Nanobody replacements against an Actinomadura acyl carrier protein

This site on the acyl carrier protein from Actinomadura mixes acidic side chains with leucines, alanines and a valine across a mostly helical surface. A binder has to cover the nonpolar groups while leaving the neighbouring carboxylates either solvated or paired with polar partners. All structures and binding outcomes here come from computation, not experiment.

Target sequence: MDKNHVLSIVTKLIRREAPEITAPIPPAASFEALGVDSMTVMDIVTTVENELGIQIPDDELALLSTVEVLVDLALAELPAERPSTT

Starting nanobody: QVQLVESGGGLVQAEGSLRLSCLVSGDVFSDYAVGWYRQAPGKQREFVARITSTGLPTYADSVRGRFTISKDNSKKTLYLQMGSLQPEDTAVYYCRLYAPNGYWGQGTQVTVSS

Predicted structure:
Amino acid sequence: MDKNHVLSIVTKLIRREAPEITAPIPPAASFEALGVDSMTVMDIVTTVENELGIQIPDDELALLSTVEVLVDLALAELPAERPSTT
Amino acid sequence: QVQLVESGGGLVQAEGSLRLSCLVSGDVFSDYAVGWYRQAPGKQREFVARITSTGLPTYADSVRGRFTISKDNSKKTLYLQMGSLQPEDTAVYYCRLYAPNGYWGQGTQVTVSS
Repeated sequence: MDKNHVLSIVTKLIRREAPEITAPIPPAASFEALGVDSMTVMDIVTTVENELGIQIPDDELALLSTVEVLVDLALAELPAERPSTT
Repeated sequence: QVQLVESGGGLVQAEGSLRLSCLVSGDVFSDYAVGWYRQAPGKQREFVARITSTGLPTYADSVRGRFTISKDNSKKTLYLQMGSLQPEDTAVYYCRLYAPNGYWGQGTQVTVSS
């Protein structure tokens, strides 16, 4: 669920920024292959960080290549499966 | 409970090779990315390599072309094949599971002598 939720968020934001993409977005797809420029990728990252309350280290973002990598980096920054009932 | 156990470290001469293994307990291995980090004495821990759940590898520039990351889902084991080793590769190598809570192994020492 949490991985699928992050994937859903990332996918939705990609389609918002590149509305011509109507087919399912494979997790292995690179942002370059999807036609998403680096400024748009950084906007997506910022939105993901805000939605999840996380901060992805800049050195990890320098190696960001595919949709699945962004999902993996975000998951790894989430706290333990503690209830989010604050 | 998830545990990561590294093995395969040791002493090797420059230009030598080593293969590291990381056994991940639990049924989560195939669901997440897994990777390797290293920490040399007096330095910050640095990224070495990562492989996604679907098998896409990423390497730090300092190791690209010399190291190969792979995994075997049936054995729940992550591998790092290290070739053309240099003294600057000397470090404690850690495996990481890219899941919530940030799971790390205990580390295995790799020492490359000149």

Numbering is sequential along each chain, with no antibody scheme. Every replacement is in the nanobody, and each mutant is compared with the parent, the best design so far.

Mutant 1 is L56Y+N101K. Leu56 in CDR2 rests on target Thr66, while Asn101 in CDR3 touches target Ala80 and shares a backbone hydrogen bond with Leu78. Computed binding goes down. Both new residues keep those contacts, which leaves the drop unexplained.

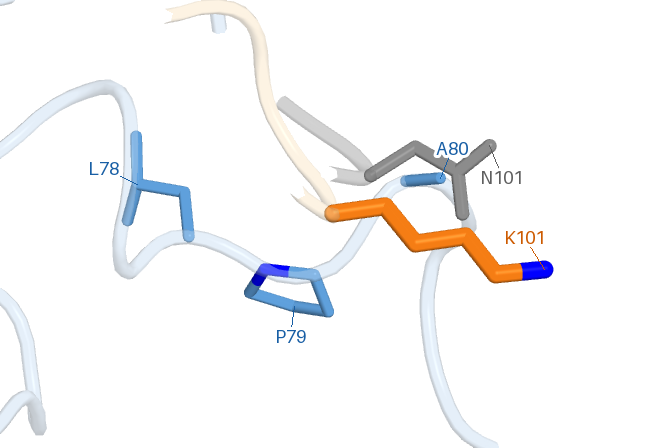
N101K beside target Leu78, Pro79 and Ala80, with the old side chain gray, the new one orange and the target blue. These views use one predicted model apiece and draw its polar contacts as dashes; the text follows the consensus of the predictions, so the two can differ.

Mutant 2 is L56P+Y98F+A99P. Leu56 meets target Thr66; in CDR3, Tyr98 lies against target Ala76, and Ala99 grazes Leu75 and Ala76. It ranks far worse. No reliable pose emerges, possibly because two prolines restrict the loop backbones.

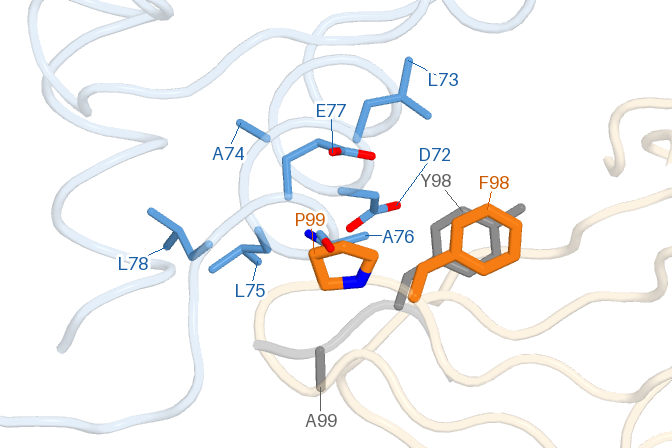
Y98F+A99P overlaid on the parent pose, along target Asp72 to Leu78.

Mutant 3 is T58L+P100Y+N101G. Thr58 in CDR2 brushes target Leu63, Pro100 in CDR3 covers target Leu75 and Leu78, and Asn101 bonds to the Leu78 backbone. The set is predicted to be harmful. Its placement is uncertain, so contacts offer no explanation.

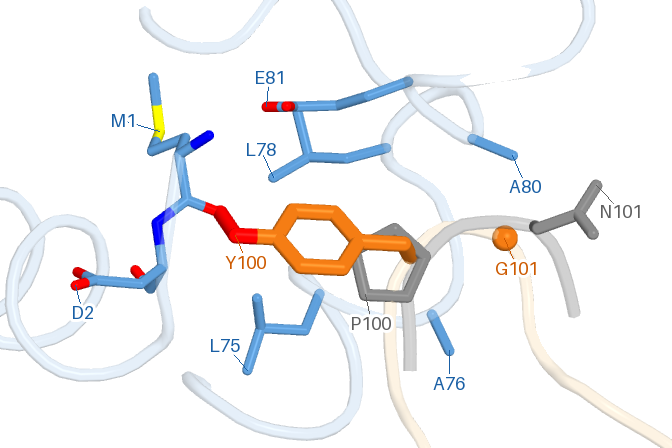
P100Y+N101G near target Leu75, Leu78 and Ala80.

Mutant 4 is R96K+Y98R. Arg96 in CDR3 forms salt bridges with target Glu60 and Glu77, and Tyr98 contacts target Ala76. Computed binding falls steeply. Without a dependable pose the cause is unclear, but extra positive charge seems insufficient for this acidic surface.

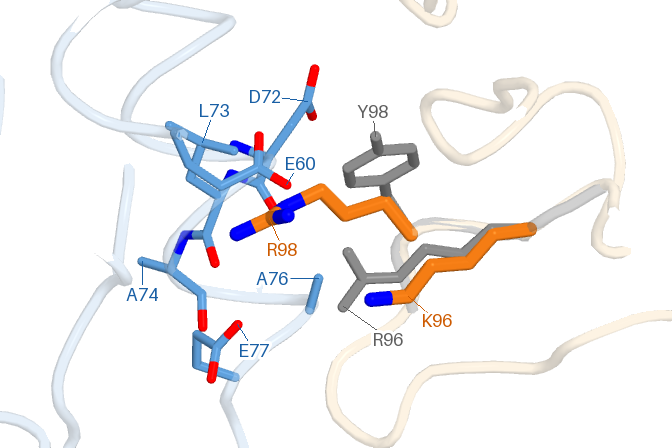
R96K+Y98R overlaid on the parent pose, near target Glu60, Ala76 and Glu77.

Mutant 5 is S53D+A99P+P100R. Ser53 in CDR2 hydrogen-bonds to target Lys3 and Glu68; Ala99 skims target Leu75 and Ala76, and Pro100 covers Leu75 and Leu78. It ranks much worse. The pose is unresolved, though aspartate might repel Glu68 and shifting the proline might distort CDR3.

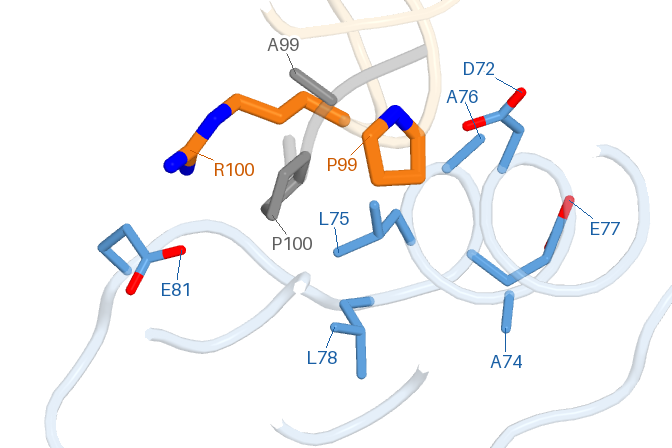
A99P+P100R overlaid on the parent pose, near target Leu75, Ala76 and Leu78.

Mutant 6 is D31R+N101W. Asp31 in CDR1 just reaches target Lys3, and Asn101 meets target Leu78 and Ala80. Computed binding drops. Neither new side chain can be placed reliably; repulsion from Lys3 and crowding by tryptophan are both possible.

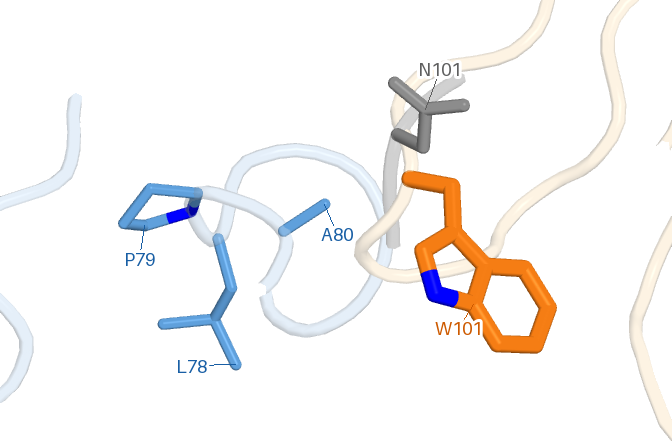
N101W beside target Leu78, Pro79 and Ala80.

Mutant 7 is A33M+S53A+N101G. Ala33 in CDR1 touches target Asp72, Ser53 bonds to target Lys3 and Glu68, and Asn101 meets target Leu78 and Ala80. It ranks better and becomes the parent. Met33 spreads over target Val69, Asp72 and Leu73 and adds a backbone hydrogen bond to Asp72. Ala53 gives up the serine's bonds, while Gly101 keeps the Leu78 bond, which needs no side chain. Methionine's flexible, nonpolar reach plausibly drives the gain, although it is not tested alone.

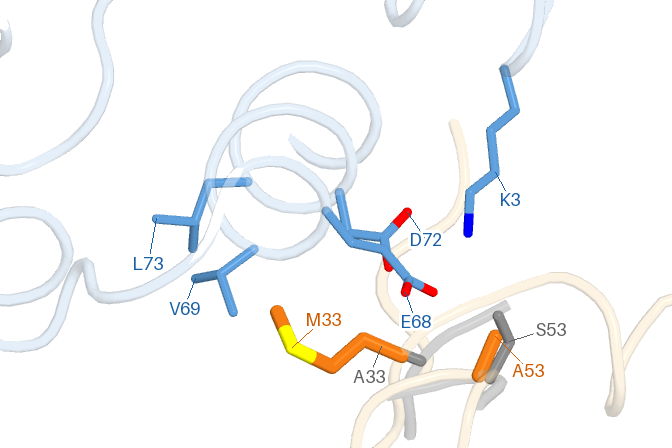
A33M+S53A with target Lys3, Glu68, Val69, Asp72 and Leu73.

Mutant 8 is T54S+Y98W. Thr54 in CDR2 hydrogen-bonds to target Glu68, and Tyr98 now spans target Asp72, Leu73 and Ala76. Computed binding goes up, and both replacements carry forward. Trp98 covers the same residues, perhaps more fully with its larger ring. Ser54 only grazes target Ala28 and Glu68, and nanobody Arg50 loses its salt bridge to target Glu60, so packing seems the likelier source of the gain.

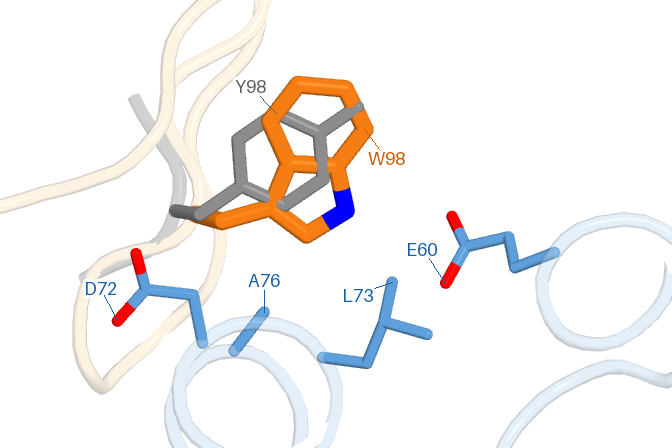
Y98W with target Glu60, Asp72, Leu73 and Ala76.

Mutant 9 is D31T+R50Y+G102S. The Asp31 backbone bonds to target Lys3, Arg50 in CDR2 bonds to the target Leu63 backbone, and Gly102 in CDR3 brushes target Ala76. The set is predicted to be helpful and makes the new parent. Thr31 and Tyr50 retain those bonds. Tyr50 also lies against target Leu63 and Val69 and hydrogen-bonds to Ser65, so its ring and hydroxyl appear to suit this mixed patch. Ser102 settles on Ala76, and nanobody Trp98 gains a hydrogen bond to target Glu60, so the credit may be shared.

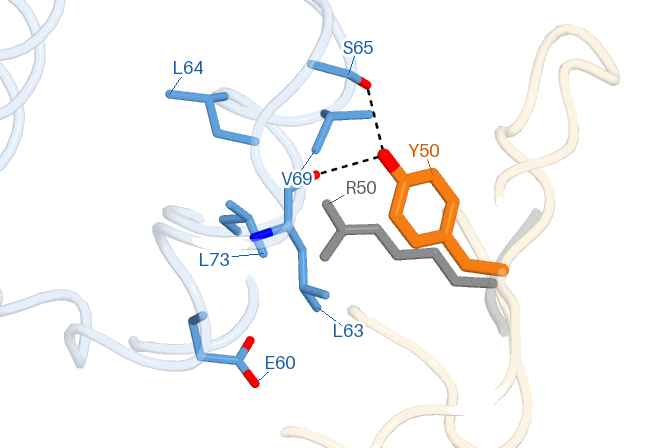
R50Y with target Glu60, Leu63, Ser65 and Val69.

Mutant 10 is S54N+Y103T. In this parent Ser54 hydrogen-bonds to target Glu68, and Tyr103 in CDR3 skims target Ala80. It ranks far worse. Asn54 keeps the bond, but Thr103 has no stable target contact. Nanobody Arg96 and Pro100 gain contacts, whereas Tyr32 leaves target Lys3 and Met33 loses its Val69 packing and Asp72 bond. Tyr103 may support the loop arrangement indirectly.

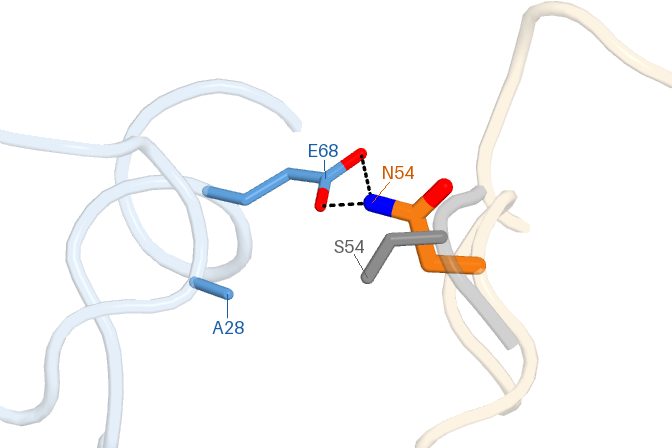
S54N beside target Ala28 and Glu68.

Mutant 11 is T31V+Y50L+Y103E. The Thr31 backbone bonds to target Lys3, Tyr50 engages target Leu63, Ser65 and Val69, and Tyr103 grazes target Ala80. Computed binding goes down. Val31 keeps its bond, but Leu50 retains only Leu63 packing and Glu103 finds no lasting partner. Nanobody Trp98 loses target Glu60, and Ser102 loses Ala76. Leucine may be too small to stand in for the ring.

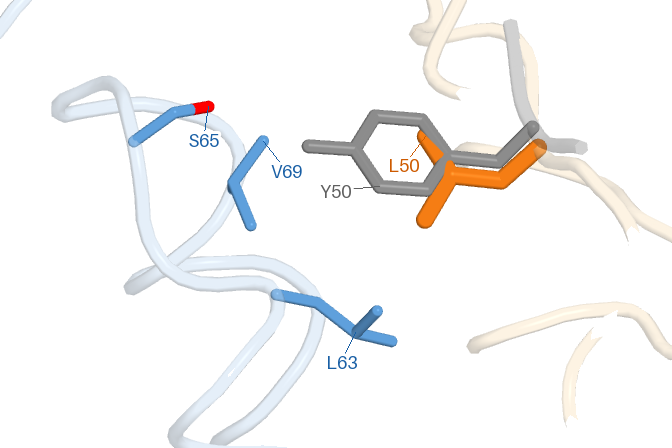
Y50L with target Leu63, Ser65 and Val69.

Mutant 12 is A99P+G101N. Ala99 lightly contacts target Leu75 and Ala76, and Gly101 pairs with the target Leu78 backbone. The combination is predicted to be very harmful. Pro99 presses on target Asp72 and Leu75, but the Leu78 bond disappears and nanobody Tyr32, Met33 and Trp98 each lose packing. Asn101 makes that bond in the starting design, so proline is the likelier culprit.

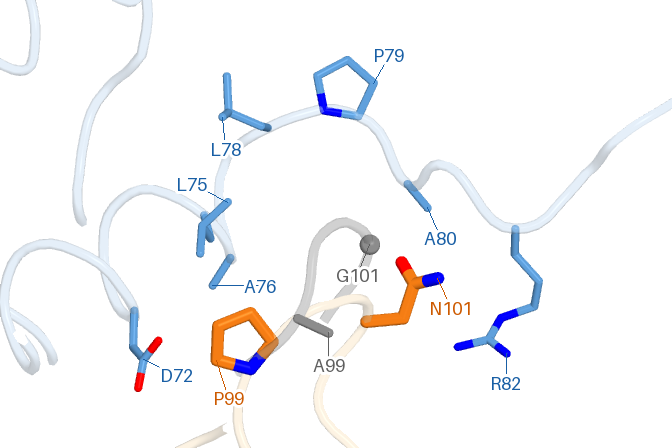
A99P+G101N near target Asp72, Leu75, Leu78 and Ala80.

Mutant 13 is Y32H+Y50W+S54T. Tyr32 in CDR1 rests on target Lys3 and Leu75, Tyr50 engages target Leu63, Ser65 and Val69, and Ser54 bonds to target Glu68. Computed binding is about unchanged, and the parent stays. His32 keeps only Lys3. Trp50 lacks the tyrosine's hydrogen bonds but covers target Glu60, Leu63, Val69 and Leu73, while Thr54 keeps its bond and adds packing against target Ala28 and Glu68. Gains and losses may cancel.

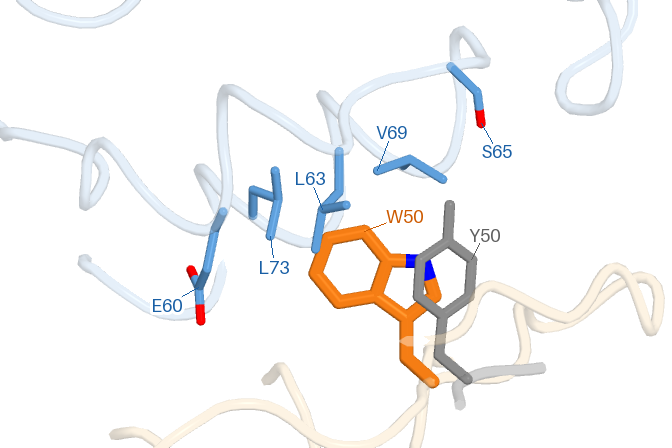
Y50W with target Glu60, Leu63, Ser65, Val69 and Leu73.

Mutant 14 is T31R+S54T. Thr31 bonds through its backbone to target Lys3, and Ser54 bonds to target Glu68. It ranks worse. Both bonds survive, but nanobody Trp98 and framework Tyr37 lose theirs to target Glu60. Since Thr54 appears harmless in mutant 13, suspicion falls on the positive charge placed near Lys3.

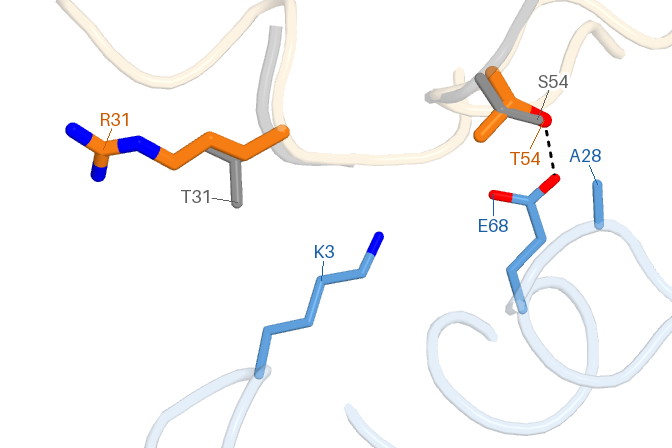
T31R+S54T with target Lys3, Ala28 and Glu68.

Mutant 15 is Y50R+A53S+P100R. Tyr50 engages target Leu63, Ser65 and Val69, Ala53 grazes target Lys3 and Glu68, and Pro100 sits on target Leu75. Computed binding goes down sharply. Ser53 bonds to Glu68, and Arg100 bonds to the target backbone at Met1 and Pro79. However, Arg50 keeps only the Leu63 backbone bond, and nanobody Met33, Tyr37 and Ser102 each lose an interaction. New peripheral bonds apparently cannot repay these losses.

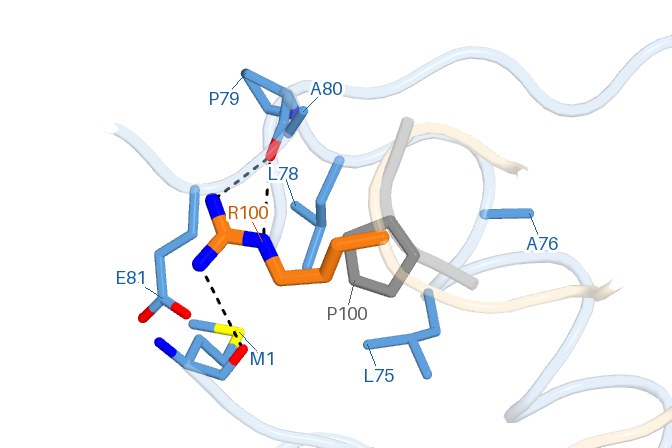
P100R near target Met1, Leu75, Leu78 and Pro79.

Mutant 16 is S54L+R96N. Ser54 hydrogen-bonds to target Glu68, and Arg96 forms a salt bridge with target Glu60. It ranks far worse. No trustworthy pose results, but leucine has no hydroxyl and asparagine no charge, so both carboxylates probably lose a partner.

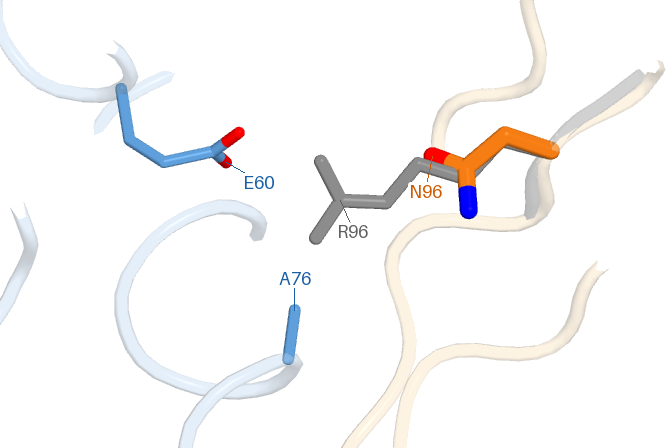
R96N overlaid on the parent pose, near target Glu60 and Ala76.

The best design overall is mutant 9, which carries D31T+A33M+R50Y+S53A+T54S+Y98W+N101G+G102S. It ranks far better than the start, and its interface is predicted with confidence.

Final nanobody: QVQLVESGGGLVQAEGSLRLSCLVSGDVFSTYMVGWYRQAPGKQREFVAYITASGLPTYADSVRGRFTISKDNSKKTLYLQMGSLQPEDTAVYYCRLWAPGSYWGQGTQVTVSS

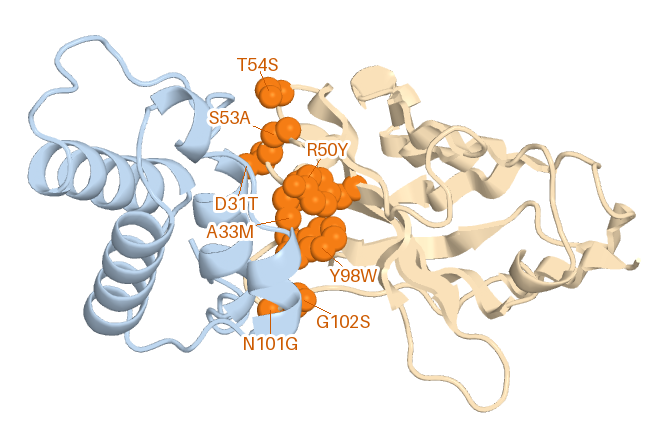
The final complex, with the target pale blue, the nanobody pale orange and side chains that differ from the start as orange spheres.

The predictions favor broad nonpolar coverage with polar partners for the carboxylates, although every mutant combines replacements, so individual roles are inferred. The favored nanobody has a long hydrophobic side chain at 33 for target Val69 and Leu73, an aromatic ring at 50 that joins framework Phe47 on target Leu63, and tryptophan at 98 over target Asp72, Leu73 and Ala76. Its Tyr37, Arg96 and Trp98 pair with target Glu60, and small hydroxyl residues at 52 and 54 serve target Glu68. Its Tyr32 and Pro100 cover target Leu75, Ser102 meets target Ala76, and the backbones of Thr31 and Gly101 bond to target Lys3 and Leu78, respectively.

The predictions disfavor mutants that replace nanobody Arg96 or Tyr103, remove the ring at 50, or introduce proline at 99, arginine at 31 or 100, or a bulky residue at 101. Acidic as this site is, they favor well-fitted packing over added positive charge.